# An antibody Fv against ribonuclease T1

The surface of ribonuclease T1 covered by this antibody Fv comprised the end of a helix, the loop running out of it, and a neighboring patch where another loop entered a strand. Small side chains left parts of the target's backbone open to close approach.

Target sequence: MQFKALIVSLLAVAAQAAPASPNEERSAIEKRATTCGSTYYTTAQVNAAANAACQHVRAGTQAGSSNYPHRYNNYEGFNFKASGPWQEFPLRSSGVYTGGSPGADRVIINGNCAIAGQITHTGASGNAFVGCSGTTLG

Starting design: VH: EVQLVQSGAEVKKPGSSVKVSCKASGGTISNHALSWVRQAPGQGLEWMGAIVPIYDFINYAQKFQGRVTITADESTSTAYMELSSLRSEDTAVYYCARGSRKPLAFEYWGQGTLVTVSS VL: NFMLTQPHSVSESPGKTVTISCTRSSGSIDSKNLQWYQQRPGSAPTTVIYEGSKRPSGVPDRFSGSIDSSSNSASLTISGLKTEDEADYYCQSYDFTTNQYIFGGGTKLTVL

Modelled complex:
Amino acid sequence: MQFKALIVSLLAVAAQAAPASPNEERSAIEKRATTCGSTYYTTAQVNAAANAACQHVRAGTQAGSSNYPHRYNNYEGFNFKASGPWQEFPLRSSGVYTGGSPGADRVIINGNCAIAGQITHTGASGNAFVGCSGTTLG
Amino acid sequence: EVQLVQSGAEVKKPGSSVKVSCKASGGTISNHALSWVRQAPGQGLEWMGAIVPIYDFINYAQKFQGRVTITADESTSTAYMELSSLRSEDTAVYYCARGSRKPLAFEYWGQGTLVTVSS
Amino acid sequence: NFMLTQPHSVSESPGKTVTISCTRSSGSIDSKNLQWYQQRPGSAPTTVIYEGSKRPSGVPDRFSGSIDSSSNSASLTISGLKTEDEADYYCQSYDFTTNQYIFGGGTKLTVL
């Protein structure tokens, strides 16, 4: 399966990702596809949600009349791939979130717009989160 | 109601620096883009840069990169803009403006601060 | 960054209608990303149109905005002109590739 999108390429030298384009290097280090409950998200879907979150963070805006993105404090103790502080933004199979019902799934980014992980209310009690595939508790 | 109140007018010599403050009341600046926009006499509006304080995200217009510094103190709800190496063409009214958490509009504007650079 | 180009000045008589244009130089104009501000002499700007055609509370419905994708431009239309409408008008958009706010050059409206 070829990952193509806007990302130039996934390189075999992911560990040396620092000097290339930021998106290509992040893609080469981390596979972004994930499953939250029974919902599968491609790398492209995760990256699109993360990029939308990043644009809002940098502009100081939120999607539609929602409160997303907003600070995620990580009280659950996930072992995120990027350091905090973090922001959560809805991850939707129907497309990039622009407002309305957020659904259960989230992408988490930091202040440098690095993807820290994906989390979901699906399979968790109350308002808690559990990790989507690839996001583990520490 | 959110209000943005700026520091008073200043007269500066070429080569010096100016620091203008913008204090928000009736709301927060933490989760919003706070921009600085200047207007030289008889001229249009010119965006200088913005800060999103909670993320410490700062972006400057290329024209001002290296001369402008934008900061915020969230505990006092106050933003600052410092412009260095002043020239006569920096004579302008400097506005702070708070972005909206919804659309990409400036919802609130300060009253403006006149900075006059003269020898 | 893209540029937003406005006419330098427009004029019209009280009671008539005026249209102020704003043309985007590159990339497609987007109604979700186009604002208009009014600035009276000696005052800070105020928003009269956001998201291409929406009016903030308190802005009269004689102010309207529209987008023309074919000319890559926006228009601010003021009908029933009043002498208090005499002001400078600026369009503005956000450039997502550079995270910068772009203003048009401004249009001086004179109500004769």

All structures and outcomes here were computed rather than measured, so every effect on binding is a prediction. Binder residues carry HC for the heavy chain or LC for the light chain, and residues without a prefix belong to the target. Numbering is sequential along each chain and follows no antibody scheme.

In the starting design, CDR-H2 placed HC Val52 against Gly60, HC Phe57 against Arg58, and HC Tyr55 against Val57 and Gln87, with a hydrogen bond to the latter. In CDR-H3, HC Arg101 held Gln62 through packing and hydrogen bonds. CDR-L3 lined the helix, with LC Tyr94 on Ala59, LC Phe96 on Gln55 and LC Asn99 on Arg58.

## 1. HC Phe57Tyr + LC Asn99Pro

When HC Phe57Tyr + LC Asn99Pro went into the binder, predicted affinity for the target rose. The tyrosine kept the aromatic contact with Arg58 and also reached Val57, while the proline lay against Arg58 as the asparagine had. Broader packing or a stiffer CDR-L3 may have helped, but the pose shifted and neither mutation was tested alone. Both were carried forward.

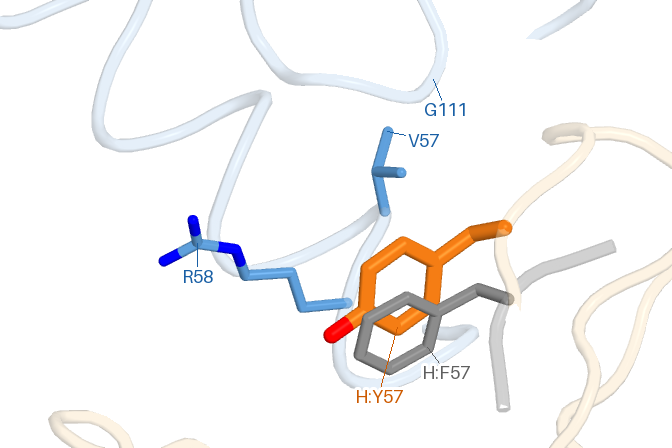
HC Phe57Tyr near target Val57, Arg58 and Gly111, with the old side chain in gray, the new one in orange and target residues in blue. Only one of the repeated predictions is pictured each time, with dashes for its possible hydrogen bonds; the description keeps to bonds found in a majority of the models.

## 2. HC Pro103Thr

With HC Pro103Thr in place, the running best was predicted to be far outperformed. The proline in CDR-H3 had made no steady target contact, and the threonine only grazed Thr61, so contacts did not explain the size of the gain. Proline restricts the backbone and lacks an amide hydrogen, and its removal may have let the loop settle more favorably. This variant became the running best.

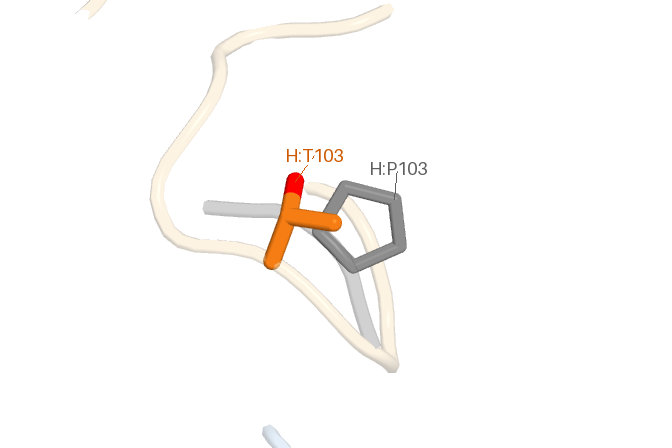
HC Pro103Thr, with no target residue close enough to be drawn.

## 3. HC Arg101Glu

Taken on its own, HC Arg101Glu appeared to disfavor modeled binding, and it was dropped. The backbone-to-backbone hydrogen bond with Gln62 survived, but arginine's additional bond to that residue disappeared, as did the packing of HC Tyr55 on His56. Those losses, or the reversal from positive to negative charge, could have been responsible.

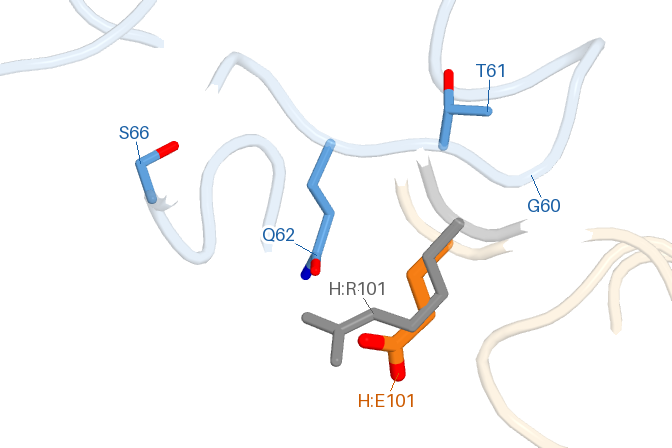
HC Arg101Glu beside target Gly60, Thr61, Gln62 and Ser66.

## 4. HC Val52Thr

Against the target, HC Val52Thr made for a worse predicted binder. Valine had packed on Gly60, whereas threonine hardly reached it, and HC Tyr55 lost contact with His56. Threonine has nearly valine's shape but trades a methyl for a hydroxyl, suggesting that this spot preferred a nonpolar surface. Valine stayed.

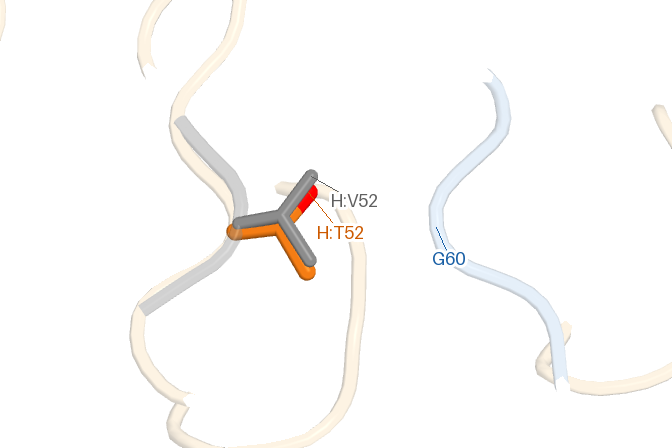
HC Val52Thr at target Gly60, with the old binder laid onto the new pose.

## 5. HC Tyr55Thr + HC Lys102Thr + LC Phe96Thr

For HC Tyr55Thr + HC Lys102Thr + LC Phe96Thr, the computed verdict was destabilizing for binding. In the running best, HC Tyr55 lay against His56, Val57, Gly60, Pro69 and Gln87 and hydrogen-bonded to the backbone of Thr61 and Pro69. Threonine kept only Val57 and Gln87, adding a backbone hydrogen bond with the latter.

HC Thr102, like the lysine, merely brushed the target loop, and LC Thr96 replaced packing on Gln55 with faint contacts to Gln55 and Arg58. Losing the aromatic rings was a plausible cost, although the combined mutations and a shifted pose prevented assigning blame. None was kept.

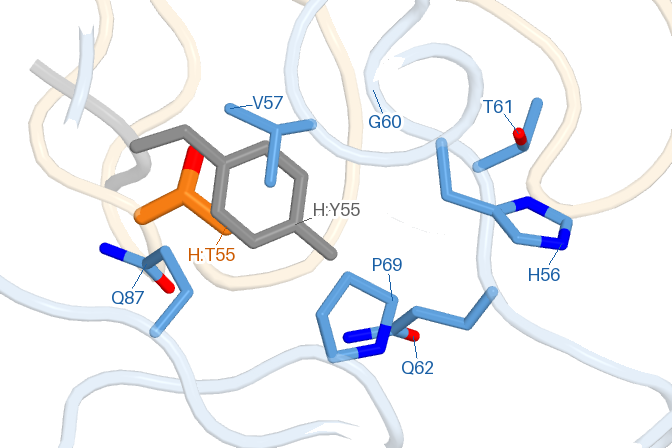
HC Tyr55Thr among target His56, Val57, Gly60, Thr61, Pro69 and Gln87.

## 6. HC Val52His

With HC Val52His, predicted binding deteriorated sharply versus the running best. Histidine touched Ala59 as well as Gly60, but HC Tyr57 came away from Val57. The larger, more polar ring probably fitted poorly so near the target backbone, despite its added contact. It was not retained.

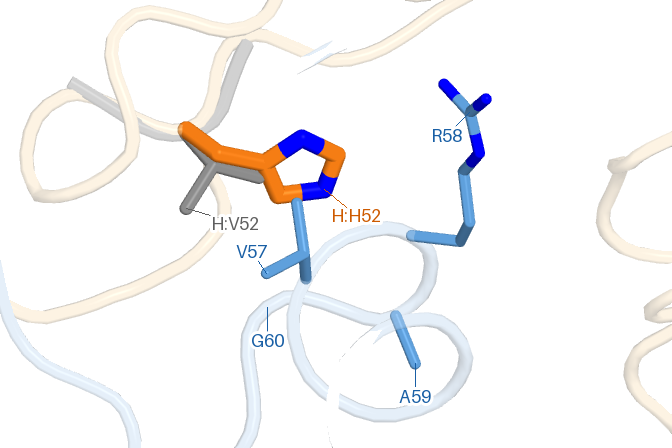
HC Val52His near target Val57, Arg58, Ala59 and Gly60, with the old binder laid onto the new pose.

## 7. HC Tyr55Leu

When HC Tyr55Leu was put into the binder, predicted affinity fell steeply. Leucine preserved packing on Val57 and Gln87 but gave up His56, Gly60 and Pro69, along with the hydrogen bonds to the target backbone. This variant isolated the position, and it implied that hydrophobicity alone could not replace a broad ring tipped with a hydroxyl. Tyrosine stayed.

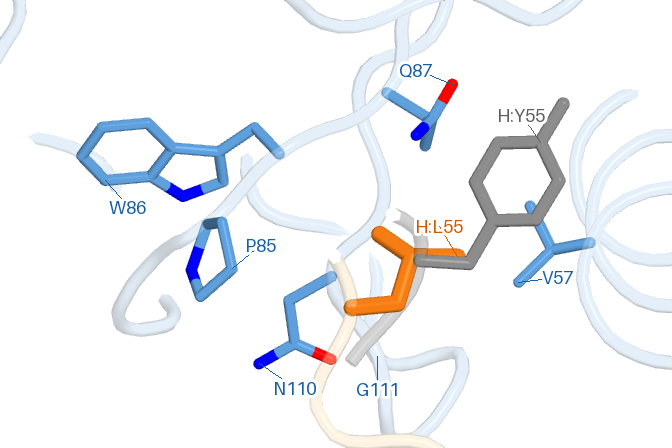
HC Tyr55Leu near target Val57, Pro85, Trp86 and Gln87, with the old binder superimposed on the new pose.

## 8. HC Asp56Gly

With HC Asp56Gly in place, the running best was predicted to be roughly matched. Aspartate had rested on Pro85, and glycine made no steady contact. That packing therefore seemed to contribute little, and the running best was left unchanged.

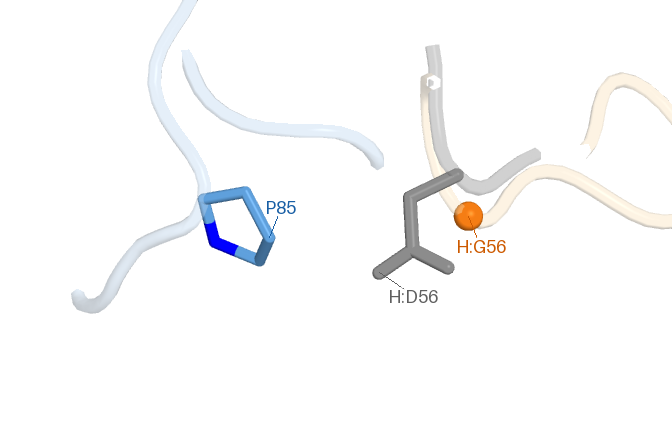
HC Asp56Gly beside target Pro85.

## 9. HC Arg101Lys

Taken on its own, HC Arg101Lys appeared about neutral for predicted binding. Like glutamate in variant 3, lysine kept the backbone-to-backbone bond with Gln62 and lost the additional one. That extra bond thus looked dispensable, and charge became a likelier explanation for the glutamate result, although no contact with an acidic target residue accounted for it. Arginine was retained.

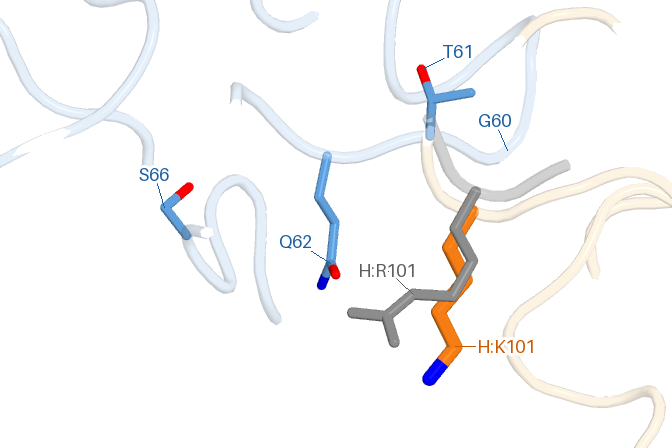
HC Arg101Lys beside target Gly60, Thr61, Gln62 and Ser66.

## 10. HC Tyr57Trp + HC Ser100Lys + LC Tyr94Arg

Against the target, HC Tyr57Trp + HC Ser100Lys + LC Tyr94Arg made for a far worse predicted binder. Tryptophan held Arg58 but lost Val57, and lysine skimmed Gly60 and Thr61 as serine had. LC Arg94 packed on Ala59 and bonded to the backbone of Arg58, both of which the tyrosine had only brushed.

Elsewhere, HC Lys102 gained a hydrogen bond to Gln62 and HC Tyr55 gained one to Gln87. However, HC Tyr55 lost its packing on His56 and Gly60 and its bond to the Thr61 backbone. Unseating this tyrosine may have outweighed the gains, though no single mutation could be blamed. The set was discarded.

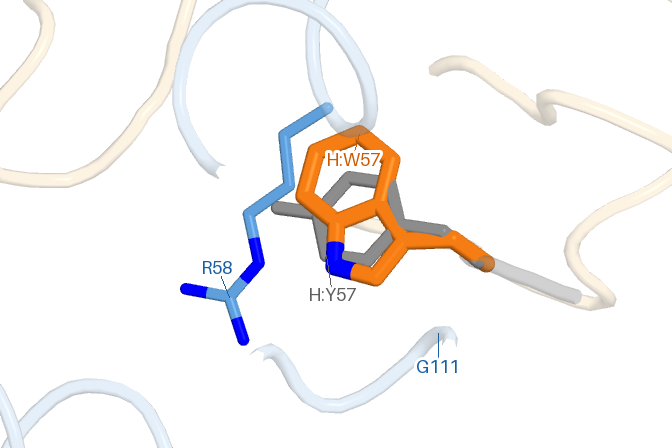
HC Tyr57Trp near target Arg58 and Gly111, with the old binder laid onto the new pose.

## 11. HC Thr103Ala

For HC Thr103Ala, the computed verdict was essentially neutral for binding. Alanine grazed Thr61 just as threonine had, supporting the idea that variant 2 benefited mainly from removing proline. HC Tyr55 also lost His56 here without evident cost, so that loss alone probably did not explain the earlier declines. Threonine stayed.

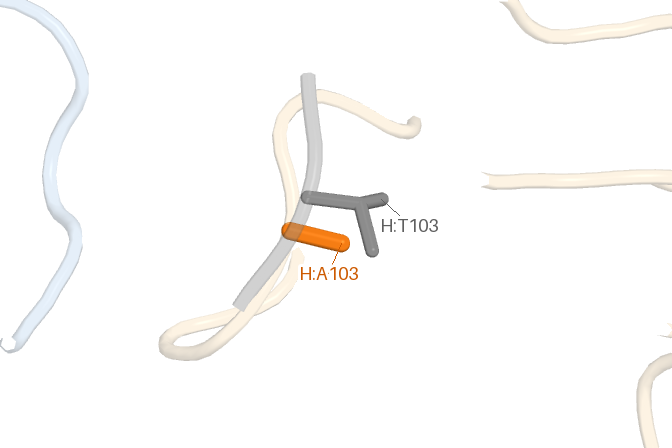
HC Thr103Ala, with no target residue near enough to be shown.

## 12. HC Val52Trp

With HC Val52Trp, predicted binding deteriorated greatly versus the running best. No reliable pose emerged, so the tryptophan's contacts could not be read. The indole was presumably too bulky for the space valine filled against Gly60, in keeping with the histidine result. Valine was kept again.

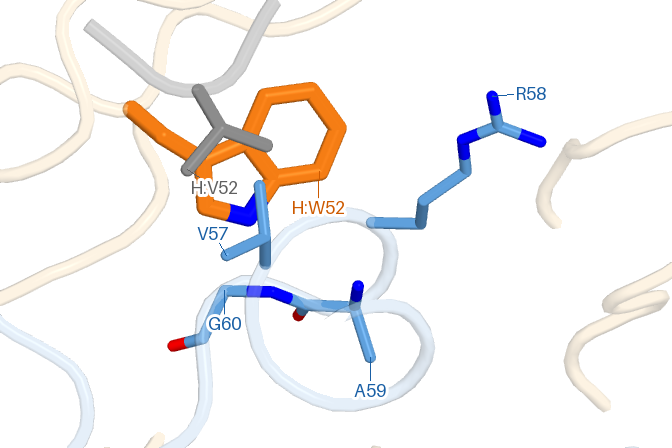
HC Val52Trp with target Val57, Arg58, Ala59 and Gly60.

## 13. HC Asn31Thr + HC Ala33Leu + LC Tyr101Trp

When HC Asn31Thr + HC Ala33Leu + LC Tyr101Trp entered the binder, predicted affinity rose. HC Leu33 in CDR-H1 and LC Trp101 in CDR-L3 both packed on Ala59, which their predecessors had scarcely touched. HC Thr31 gave up the asparagine's faint contact with Gly60.

The pose shifted: HC Ile54 gained a backbone hydrogen bond to Gln87, HC Arg101 packed on Gln62 and HC Lys102 bonded to it, while LC Pro99 left Arg58. Enclosing the methyl group of Ala59 with larger nonpolar side chains was a plausible source of the gain. The mutations were carried forward together as the running best.

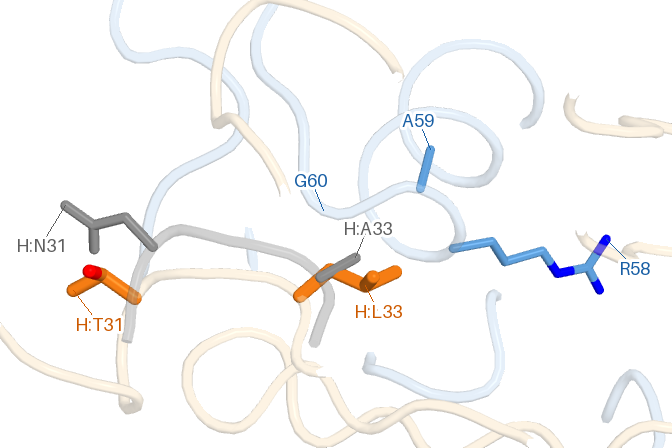
HC Ala33Leu and HC Asn31Thr near target Arg58, Ala59 and Gly60.

## 14. HC Asp56Trp

With HC Asp56Trp in place, the running best was expected to be about matched as a binder. Tryptophan rested on Pro85 as aspartate had, while HC Lys102 exchanged its bond to Gln62 for packing on Gly64. Together with the glycine variant, this suggested a position largely indifferent to size. Aspartate remained.

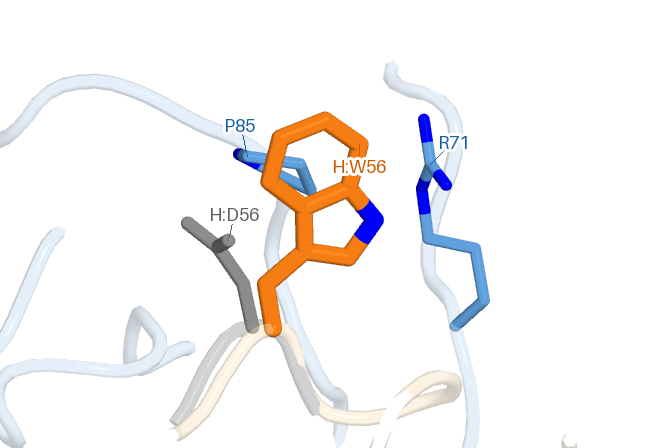
HC Asp56Trp near target Arg71 and Pro85.

## 15. HC Leu33Ala + LC Phe96Tyr

Taken as a pair, HC Leu33Ala + LC Phe96Tyr appeared neutral for modeled binding. Alanine reduced the packing on Ala59 to light contact with Ala59 and Gly60, and tyrosine kept a ring on Gln55. The pose shifted, and LC Pro99 regained Arg58. Either the leucine mattered little or the other changes offset its loss. The pair was not adopted.

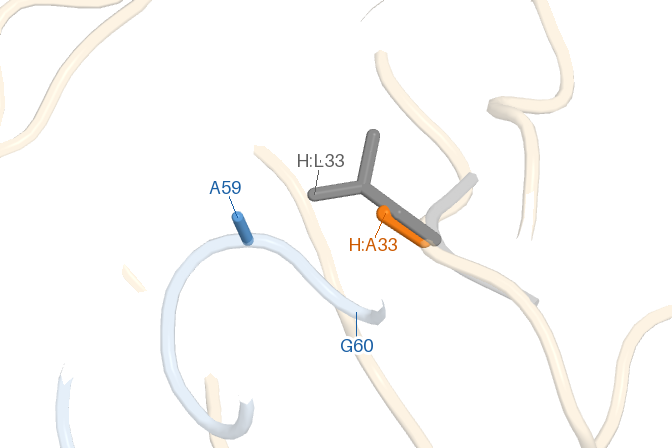
HC Leu33Ala near target Ala59 and Gly60, with the old binder superimposed on the new pose.

## 16. HC Arg101Asn + LC Trp101Tyr

Against the target, HC Arg101Asn + LC Trp101Tyr made for a worse predicted binder. Asparagine preserved the backbone-to-backbone bond with Gln62 but lost arginine's packing there and its hydrogen bond to the Gly60 backbone. LC Tyr101 only skimmed Ala59, where tryptophan had packed. Either smaller side chain could have contributed, and neither was kept.

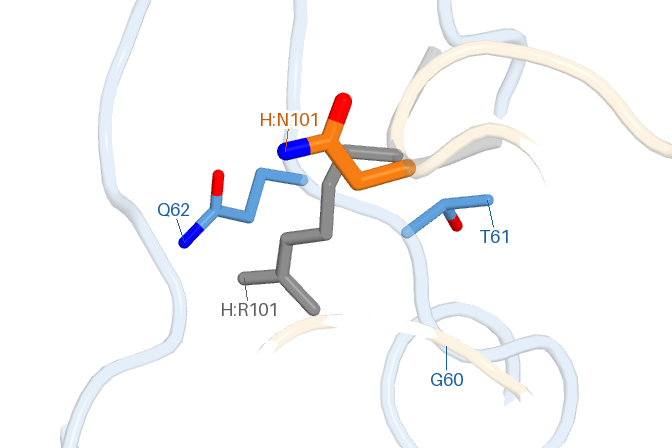
HC Arg101Asn near target Gly60, Thr61 and Gln62, with the old binder laid onto the new pose.

## The overall best and what the target favored

Variant 13 was the overall best, predicted to bind far better than the start. It carried HC Asn31Thr + HC Ala33Leu + HC Phe57Tyr + HC Pro103Thr + LC Asn99Pro + LC Tyr101Trp.

Final design: VH: EVQLVQSGAEVKKPGSSVKVSCKASGGTISTHLLSWVRQAPGQGLEWMGAIVPIYDYINYAQKFQGRVTITADESTSTAYMELSSLRSEDTAVYYCARGSRKTLAFEYWGQGTLVTVSS VL: NFMLTQPHSVSESPGKTVTISCTRSSGSIDSKNLQWYQQRPGSAPTTVIYEGSKRPSGVPDRFSGSIDSSSNSASLTISGLKTEDEADYYCQSYDFTTPQWIFGGGTKLTVL

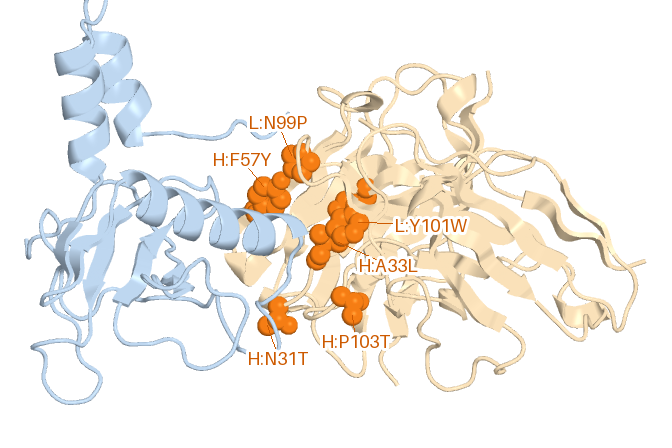
The whole final complex, with the target in pale blue, the binder in pale orange and side chains that differ from the start as orange spheres.

The predictions favored a close fit around the end of the target helix, with hydrogen bonds to the loop beyond it. The clearest preferences were a small, nonpolar valine at HC 52 against Gly60 and a tyrosine at HC 55, spanning Val57, Gly60, Pro69 and Gln87 while bonding to the loop backbone. In CDR-H3, they favored a long, positive side chain at HC 101 beside Gln62, and threonine or alanine at HC 103.

Support for HC Tyr57 on Val57 and Arg58, HC Lys102 along the loop, an aromatic ring at LC 96 on Gln55, and LC Tyr94 and LC Trp101 around Ala59 came only from combined mutations. The need for HC Leu33 was less certain still, and HC 56 tolerated wide variation. The predictions argued against bulk or polarity at HC 52, loss of the tyrosine at HC 55, negative charge at HC 101 and proline at HC 103.